# Variants of a nanobody against an MXAN-0049 immunity protein

The target was the Immunity MXAN-0049 protein domain-containing protein from Enterobacteriaceae.

Target sequence: MYYRVTETYDDDLYTDATVINMEDVMSFRVTIPQKLGNSFPLLHLKLDSDLRPNDYFKSGPFVIVSSKMKAILESFNAEYEFFDVVITSDKTTYPKGDYFFAHLLCAIDFINKKQSIYKPYDSNDAFIEKVEKLIINERTLHGSPVAMLKNCFENITIYQDKLVEKLIKESVLGIEYEKLTSEI

Starting nanobody, numbered sequentially along the chain: EVQLVESGGGVVQPGGSLRLSCAASGFTLDRFNMYWYRQAAGIERELIASIYSWGFIRYVDSVKGRFTISRDNSENTMYLQMNSLRAEDTGLYYCARGFPWWFNPDPEELYWGQGTLVTVSS

Structure prediction before any mutation:
């Protein structure tokens, strides 16, 4: 069983951070599930408040996770590269080791196109622009703990139920979970 | 059907201003990376300004401080405000739509508008 995961919308919990060294990272394809490698630079983020960042949040195309969430993802052998970040606010610095850019390497064509509602990008139905209703083919995942939807312009990331249960048990903050309908 | 329609080009004196518009249809403008290119006669198209889906903006050095890219998501329209125009700014101005995962686009991978002509002459 799988859940779609997104950043929280809760105003009391929302983390708003901006990458301030974007020019250093623009040559990297950070939204493609391919290794970025050891040359990826230190990512520098600035918070717009002095509140502690969530365990999970996004800054532009970058998914940022706390060291707590990183450890949980690793314990499930989730296919990520993790890169160092530094996060600053007016009053506080979160140094390397507190948070990471989590770059997902697993992309699977898990969508059930017959039962889903989606807008194709092209006439050949090779790429998806937007998914309105997501139904998944769970067998294509082969029990993968985490995957993004392959060939989709919308970032759709799904987590296995056992991973979601662990994240909730450990009070990982900043994630919204949507339980998905699956065809087995 | 996807369309990009540029407008607002014309003839202007050096030091003048123009505002270009790129009206988008068939897609949601803020889900894509959007670009302005220009092309002088006999020269390759040159990227001049970018606005990325999350709002990050980039300019080439030759237009920094003179040109401002913006968008109005309620109108599904991108703009280029061009101030302090120079003779070397003369050319066809294109808007282009790029895939959300590519920040330095290959021109062959872009969806192009038809272009609008800007002439800067005394």
């Amino acid at each position: 069983m799988y859940y779609r995961v997104t950043e929280t919308y809760d105003d009391d919990l929302y983390t708003d951070a901006t990458v301030i060294n974007m020019e250093d990272v623009m040559s990297f394809r950070v939204t493609i599930p391919q290794k970025l490698g050891n040359s990826f630079p230190l990512l520098h983020l600035k918070l717009d408040s002095d509140l502690r960042p969530n365990d999970y949040f996004k800054s532009g195309p970058f998914v940022i996770v706390s060291s707590k969430m990183k450890a949980i993802l690793e314990s499930f052998n989730a296919e990520y590269e993790f890169f160092d970040v530094v996060i600053t606010s007016d009053k506080t610095t979160y140094p390397k080791g507190d948070y990471f850019f989590a770059h997902l390497l697993c992309a699977i064509d898990f969508i059930n196109k017959k039962q889903s509602i989606y807008k194709p990008y092209d006439s050949n139905d090779a790429f998806i622009e937007k998914v309105e209703k997501l139904i998944i083919n769970e067998r294509t995942l082969h029990g993968s703990p985490v995957a993004m939807l392959k060939n989709c312009f919308e970032n759709i990331t799904i987590y296995q139920d056992k991973l979601v249960e662990k994240l909730i048990k450990e009070s990982v903050l900043g994630i919204e979970y949507e339980k998905l309908t699956s065809e087995i | 059907e996807v369309q990009l329609v540029e407008s607002g080009g014309g003839v202007v004196q050096p030091g003048g201003s123009l505002r270009l518009s790129c009206a988008a249809s068939g897609f949601t403008l803020d889900r894509f990376n959007m670009y302005w290119y220009r092309q002088a006669a006999g020269i390759e198209r040159e990227l001049i300004a970018s606005i990325y889906s999350w709002g990050f903006i980039r300019y080439v050095d030759s237009v920094k401080g003179r040109f401002t890219i913006s968008r109005d998501n309620s109108e599904n329209t991108m703009y280029l405000q061009m101030n302090s125009l120079r003779a070397e700014d003369t050319g066809l101005y294109y808007c282009a739509r790029g895939f959300p995962w590519w920040f330095n686009p290959d021109p062959e991978e872009l969806y192009w508008g038809q272009g609008t002509l800007v002439t800067v002459s005394s």

All structures and binding changes were computed, and none was checked by measurement.

1. Once the replacements R58Y and R97L were introduced, the nanobody was predicted to bind more weakly. Its R58 had rested on target M26, while R97 had packed against and hydrogen-bonded to target Y121. A leucine side chain cannot make that bond, but the variant could not be placed reliably, so the cause remained uncertain. The starting design stayed the parent sequence, the best so far and the basis for the next trial.

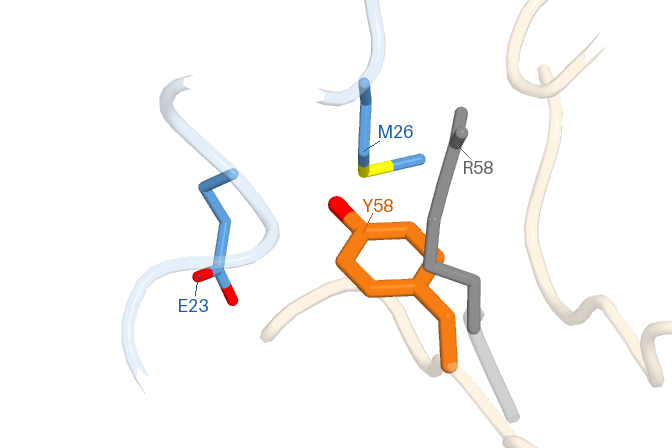
R58Y is shown near target E23 and M26, with the old side chain gray, the new one orange and target residues blue. In every panel, a dashed line is a polar contact in that particular model; the discussion ignores those that don't recur across predictions.

2. Grafting F99V and W101N onto the parent sequence left its predicted grip about the same. Both smaller CDR3 residues still touched target F153, but position 99 lost target Y121, and position 101 lost target I32 and F127. A new backbone hydrogen bond between N101 and target T31, and packing of W102 on target I32, may have compensated. Neither replacement was kept.

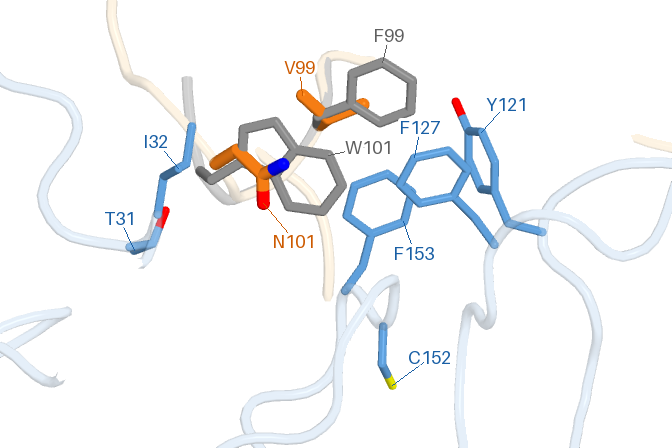
W101N and F99V are shown with target T31, I32, Y121, F127 and F153.

3. The trial of Y52F with F103L registered essentially no predicted change from the parent sequence. Position 52, previously against target M26, now only grazed it. F103 had covered a hydrophobic patch of target M22, M26, V30 and P61, of which leucine retained only M26. New contacts from W101 to target T31 and from N104 to target M26 possibly offset this. The pair was set aside.

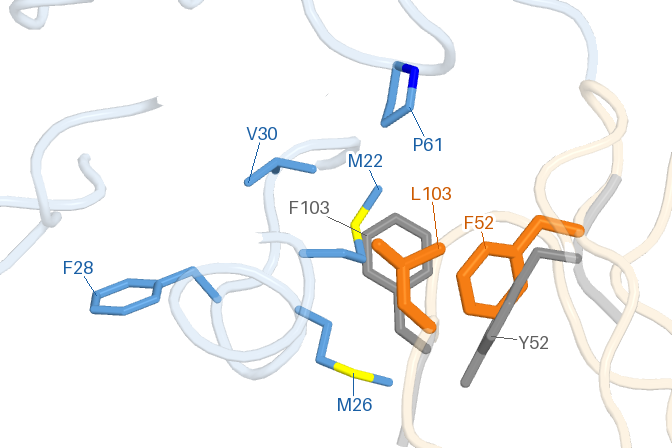
F103L and Y52F are shown with target M22, M26, V30 and P61.

4. In the case of G26R and W101P, predicted binding suffered. G26 had only brushed target K119, whereas W101 had lain against target I32, F127 and F153. Proline removes the indole and constrains the backbone, which could have disturbed CDR3, although no dependable pose supported this reading. Both replacements were dropped.

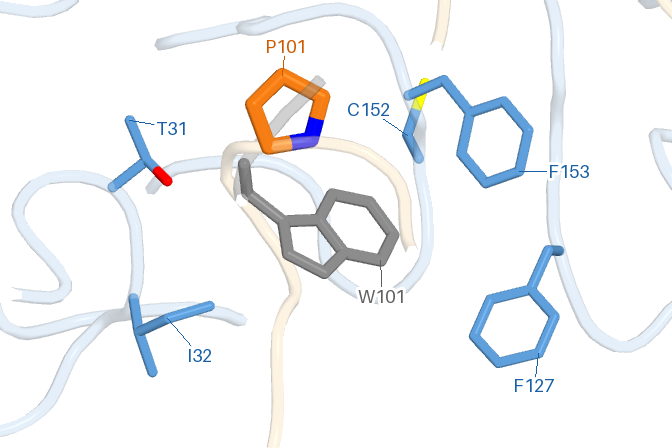
W101P is shown with target I32, F127 and F153.

5. With R97I and F99I in place, the nanobody became a weaker binder in the prediction. Both original residues had contacted target Y121, and F99 had also met target F153. Short, branched isoleucines may have suited these rings poorly, but their contacts could not be established. The parent sequence stood.

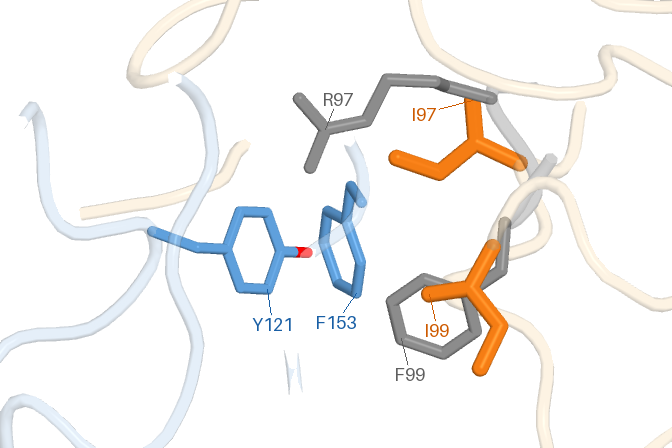
F99I and R97I are shown with target Y121 and F153.

6. Adding F32Y and F103I to the parent sequence loosened its modelled grip. F32 had packed against target E129 and F153, and F103 against the target's hydrophobic patch. Without a trustworthy pose, neither the added hydroxyl nor the lost ring could be singled out, and both replacements were discarded.

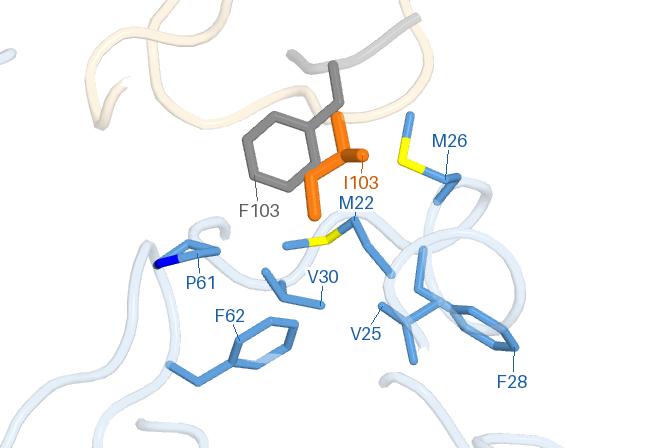
F103I is shown with target M22, M26, V30 and P61.

7. The pairing of Y52F with W54Y was a predicted regression from the parent sequence. Y52 had touched target M26, and W54 had spanned target M22, G60 and P61. Since Y52F had been tolerated in trial 3, the smaller ring at 54 seemed the likelier cause, though the variant's placement was unresolved. The pair was not retained.

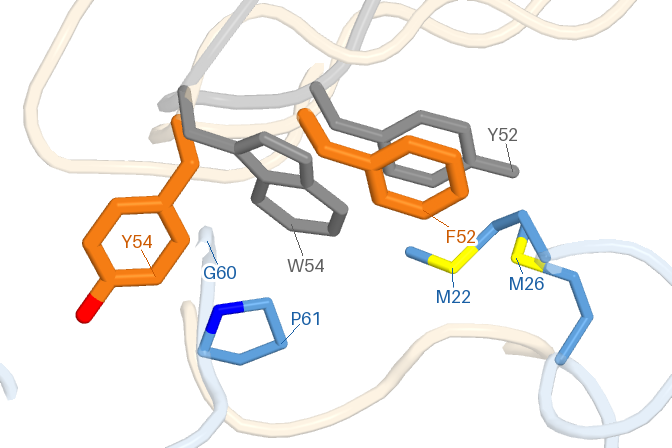
W54Y and Y52F are shown with target M22, M26, G60 and P61.

8. As for F32M and F56Y, predicted binding improved. M32 kept the contact with target F153 and gave up that with target E129. F56 had touched only target M22, whereas Y56 also reached target M26 and hydrogen-bonded to target E23. A ring bearing a hydroxyl plausibly suited this mix of methionines and an acid, although the trial did not separate the replacements. Both entered the parent sequence.

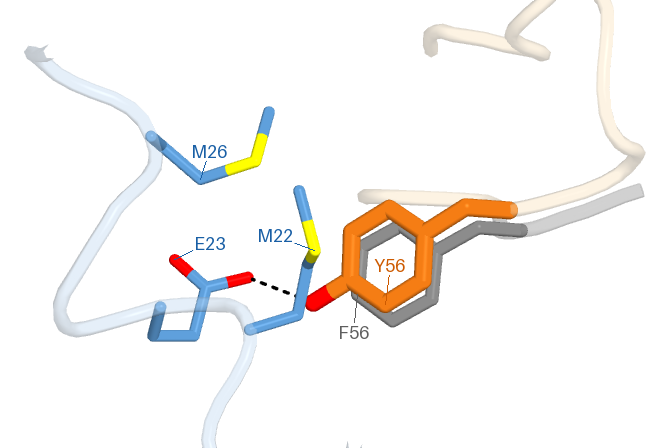
F56Y is shown with target M22, E23 and M26.

9. Once W102N and N104E were made, the nanobody was predicted to bind more tightly. N102 hydrogen-bonded to target R29, against which tryptophan had packed. The longer E104 settled onto target M26 and S27, which asparagine had only skimmed, and W101 gained contact with target R29. Either the polar partner for arginine or the closer packing could have helped. Both replacements were carried forward.

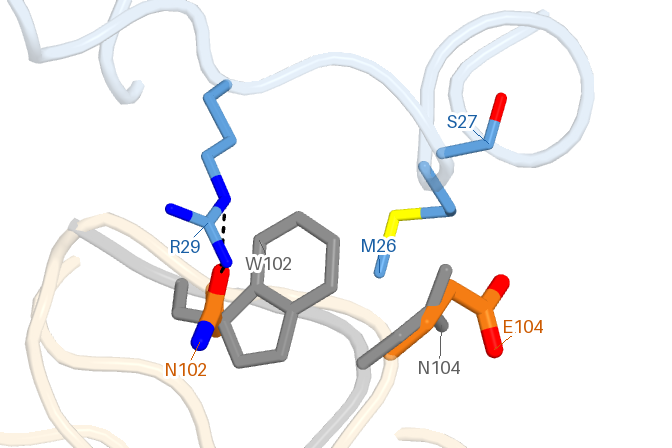
N104E and W102N are shown with target M26, S27 and R29.

10. Grafting Y56L and F103D onto the parent sequence greatly loosened its predicted grip. Y56 and F103 had both covered target M22 and M26, with Y56 also bonded to target E23. No reliable pose emerged, but a carboxylate facing a hydrophobic patch would probably be costly, and leucine lacked the hydroxyl for that bond. Neither was kept.

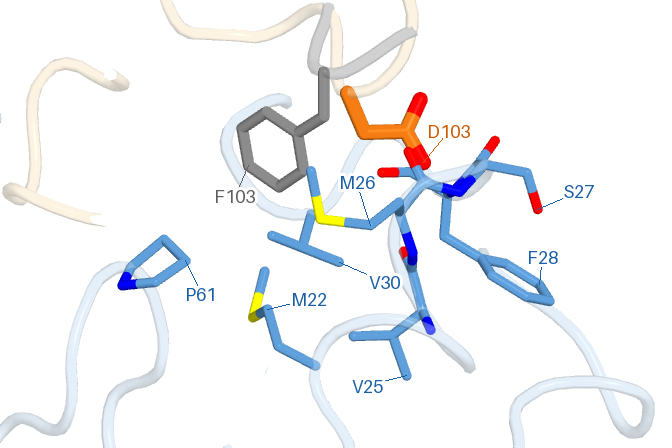
F103D is shown laid onto the earlier design's pose, with target M22, M26, V30 and P61.

11. The trial of R58N with F103L gave a large predicted regression. In the parent sequence, R58 now formed a salt bridge with target E23 besides touching target M26, whereas N58 made no lasting contact. Y56 also lost its hold on both residues, and L103 reached only target M26 and V30. Given the tolerance of F103L in trial 3, the disruption around target E23 probably mattered more. The pair was dropped.

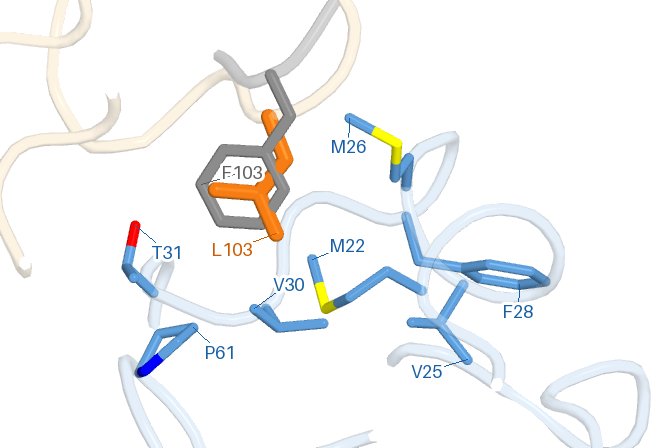
F103L is shown with target M22, M26, V30 and P61.

12. With F27E and R97M, predicted binding was essentially unaffected. M97 lost arginine's hydrogen bond to target Y121 and scarcely reached the ring. E27 took up packing there, perhaps compensating, though it lay near the like charge of target E129. The parent sequence was retained.

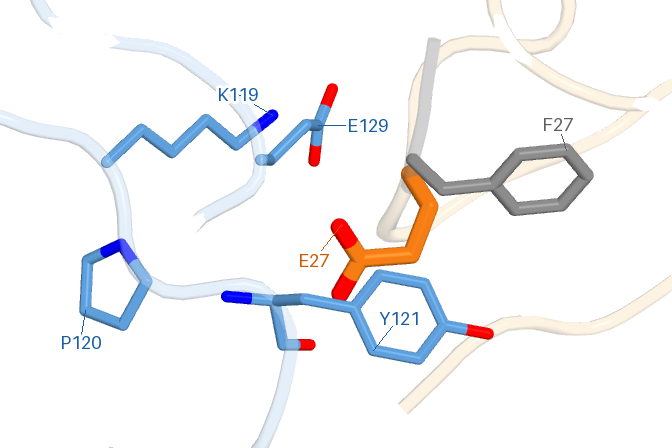
F27E is shown with target K119, Y121 and E129.

13. After G26L and R58I were introduced, the nanobody was expected to bind more weakly. L26 found no stable partner where glycine had grazed target E129. I58 preserved packing on target M26 but lost the salt bridge to target E23, and Y56 again let go of both. Hydrophobic contact alone therefore seemed insufficient at 58. Neither replacement was adopted.

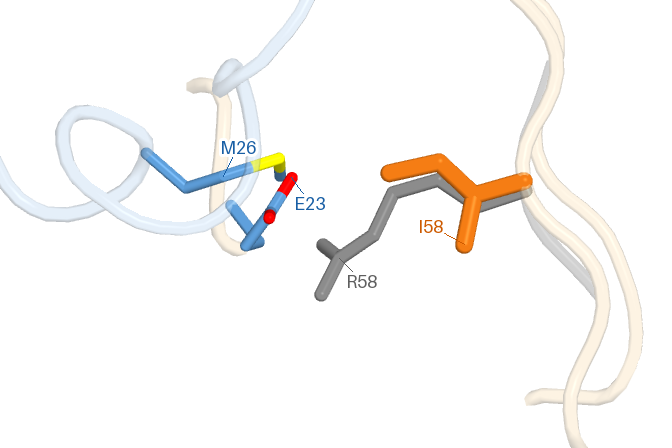
R58I is shown with target E23 and M26.

14. Placing G26P and Y56F in the parent sequence left its computed grip about the same. F56 still covered target M22 and M26 without bonding to target E23, while P26 gained a backbone hydrogen bond with target K119. Either the effects cancelled or the tyrosine hydroxyl contributed little. The pair was set aside.

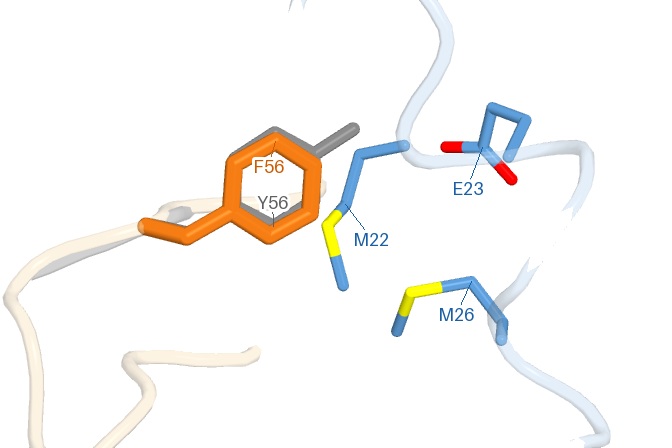
Y56F is shown with target M22, E23 and M26.

15. The combination of R58K and F103L ranked below the parent sequence in predicted binding. Lysine kept the salt bridge to target E23 but lost target M26, and Y56 lost both. L103 touched only M26 of the target's patch. Positive charge alone apparently did not reproduce arginine's role, although leucine may have shared the blame. Both were discarded.

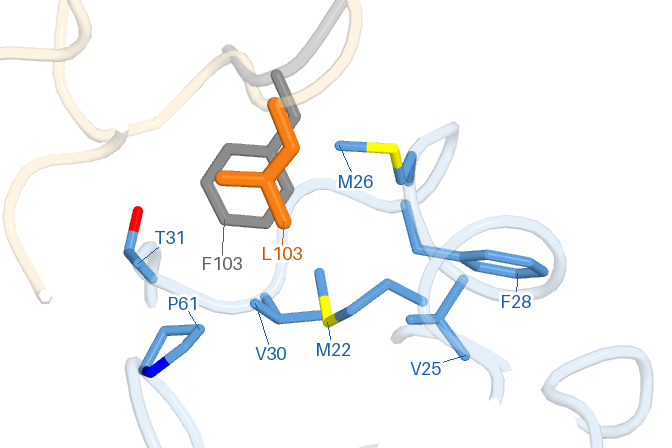
F103L is shown with target M22, M26, V30 and P61.

16. In the case of F27L and R97Y, predicted binding improved. F27 had hardly reached target K119 and E129, whereas L27 packed against target Y121. Y97 preserved both the packing and the hydrogen bond that arginine had made there, so fuller enclosure of that ring may explain the gain. Elsewhere, N102 exchanged its hydrogen bond to target R29 for packing. Both replacements were kept.

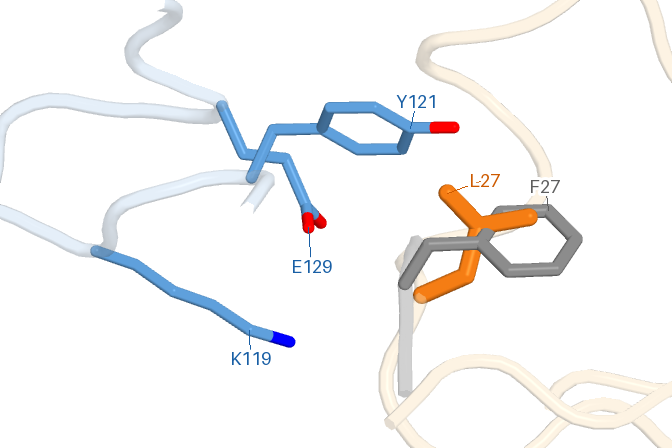
F27L is shown with target K119, Y121 and E129.

The best design came from trial 16 and carried F27L, F32M, F56Y, R97Y, W102N and N104E. Its predicted binding was far better than that of the starting nanobody, and its interface was modelled with confidence.

Final sequence: EVQLVESGGGVVQPGGSLRLSCAASGLTLDRMNMYWYRQAAGIERELIASIYSWGYIRYVDSVKGRFTISRDNSENTMYLQMNSLRAEDTGLYYCAYGFPWNFEPDPEELYWGQGTLVTVSS

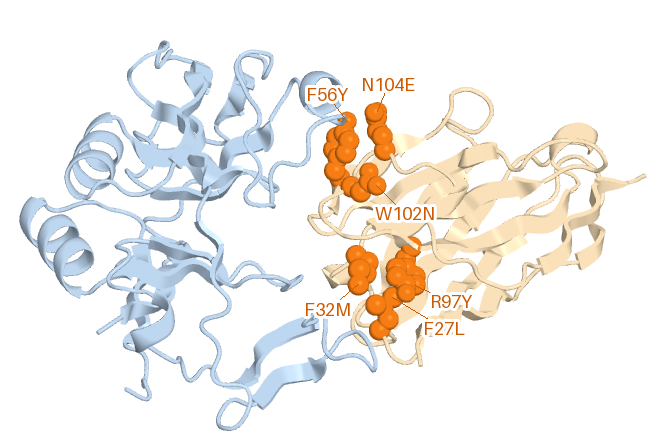
The whole final complex is shown with the target pale blue, the binder pale orange and side chains differing from the start as orange spheres.

Overall, the predictions favored aromatic residues at binder positions 54, 56 and 103 over the hydrophobic surface around target M22, M26 and P61. They favored arginine at 58, which paired with target E23, lay on target M26 and appeared to support binder Y56. Around target Y121, the preferred combination was leucine at 27 and, at 97, a tyrosine able both to pack and to hydrogen-bond. Binder M32, F99, P100 and W101 covered target F153, although smaller residues at 99 and 101 were tolerated in one pairing. Polar residues suited 102 and 104, beside target R29 and M26 respectively. The final model also had binder T28 hydrogen-bonded to target E129 and binder E109 salt-bridged to target R29, but neither position was varied.

The predictions disfavored variants that gave up R58 or W54, or that carried proline at 101, leucine or isoleucine at 97, or isoleucine and especially aspartate at 103. Because every trial changed two residues, these single-position preferences remained inferences.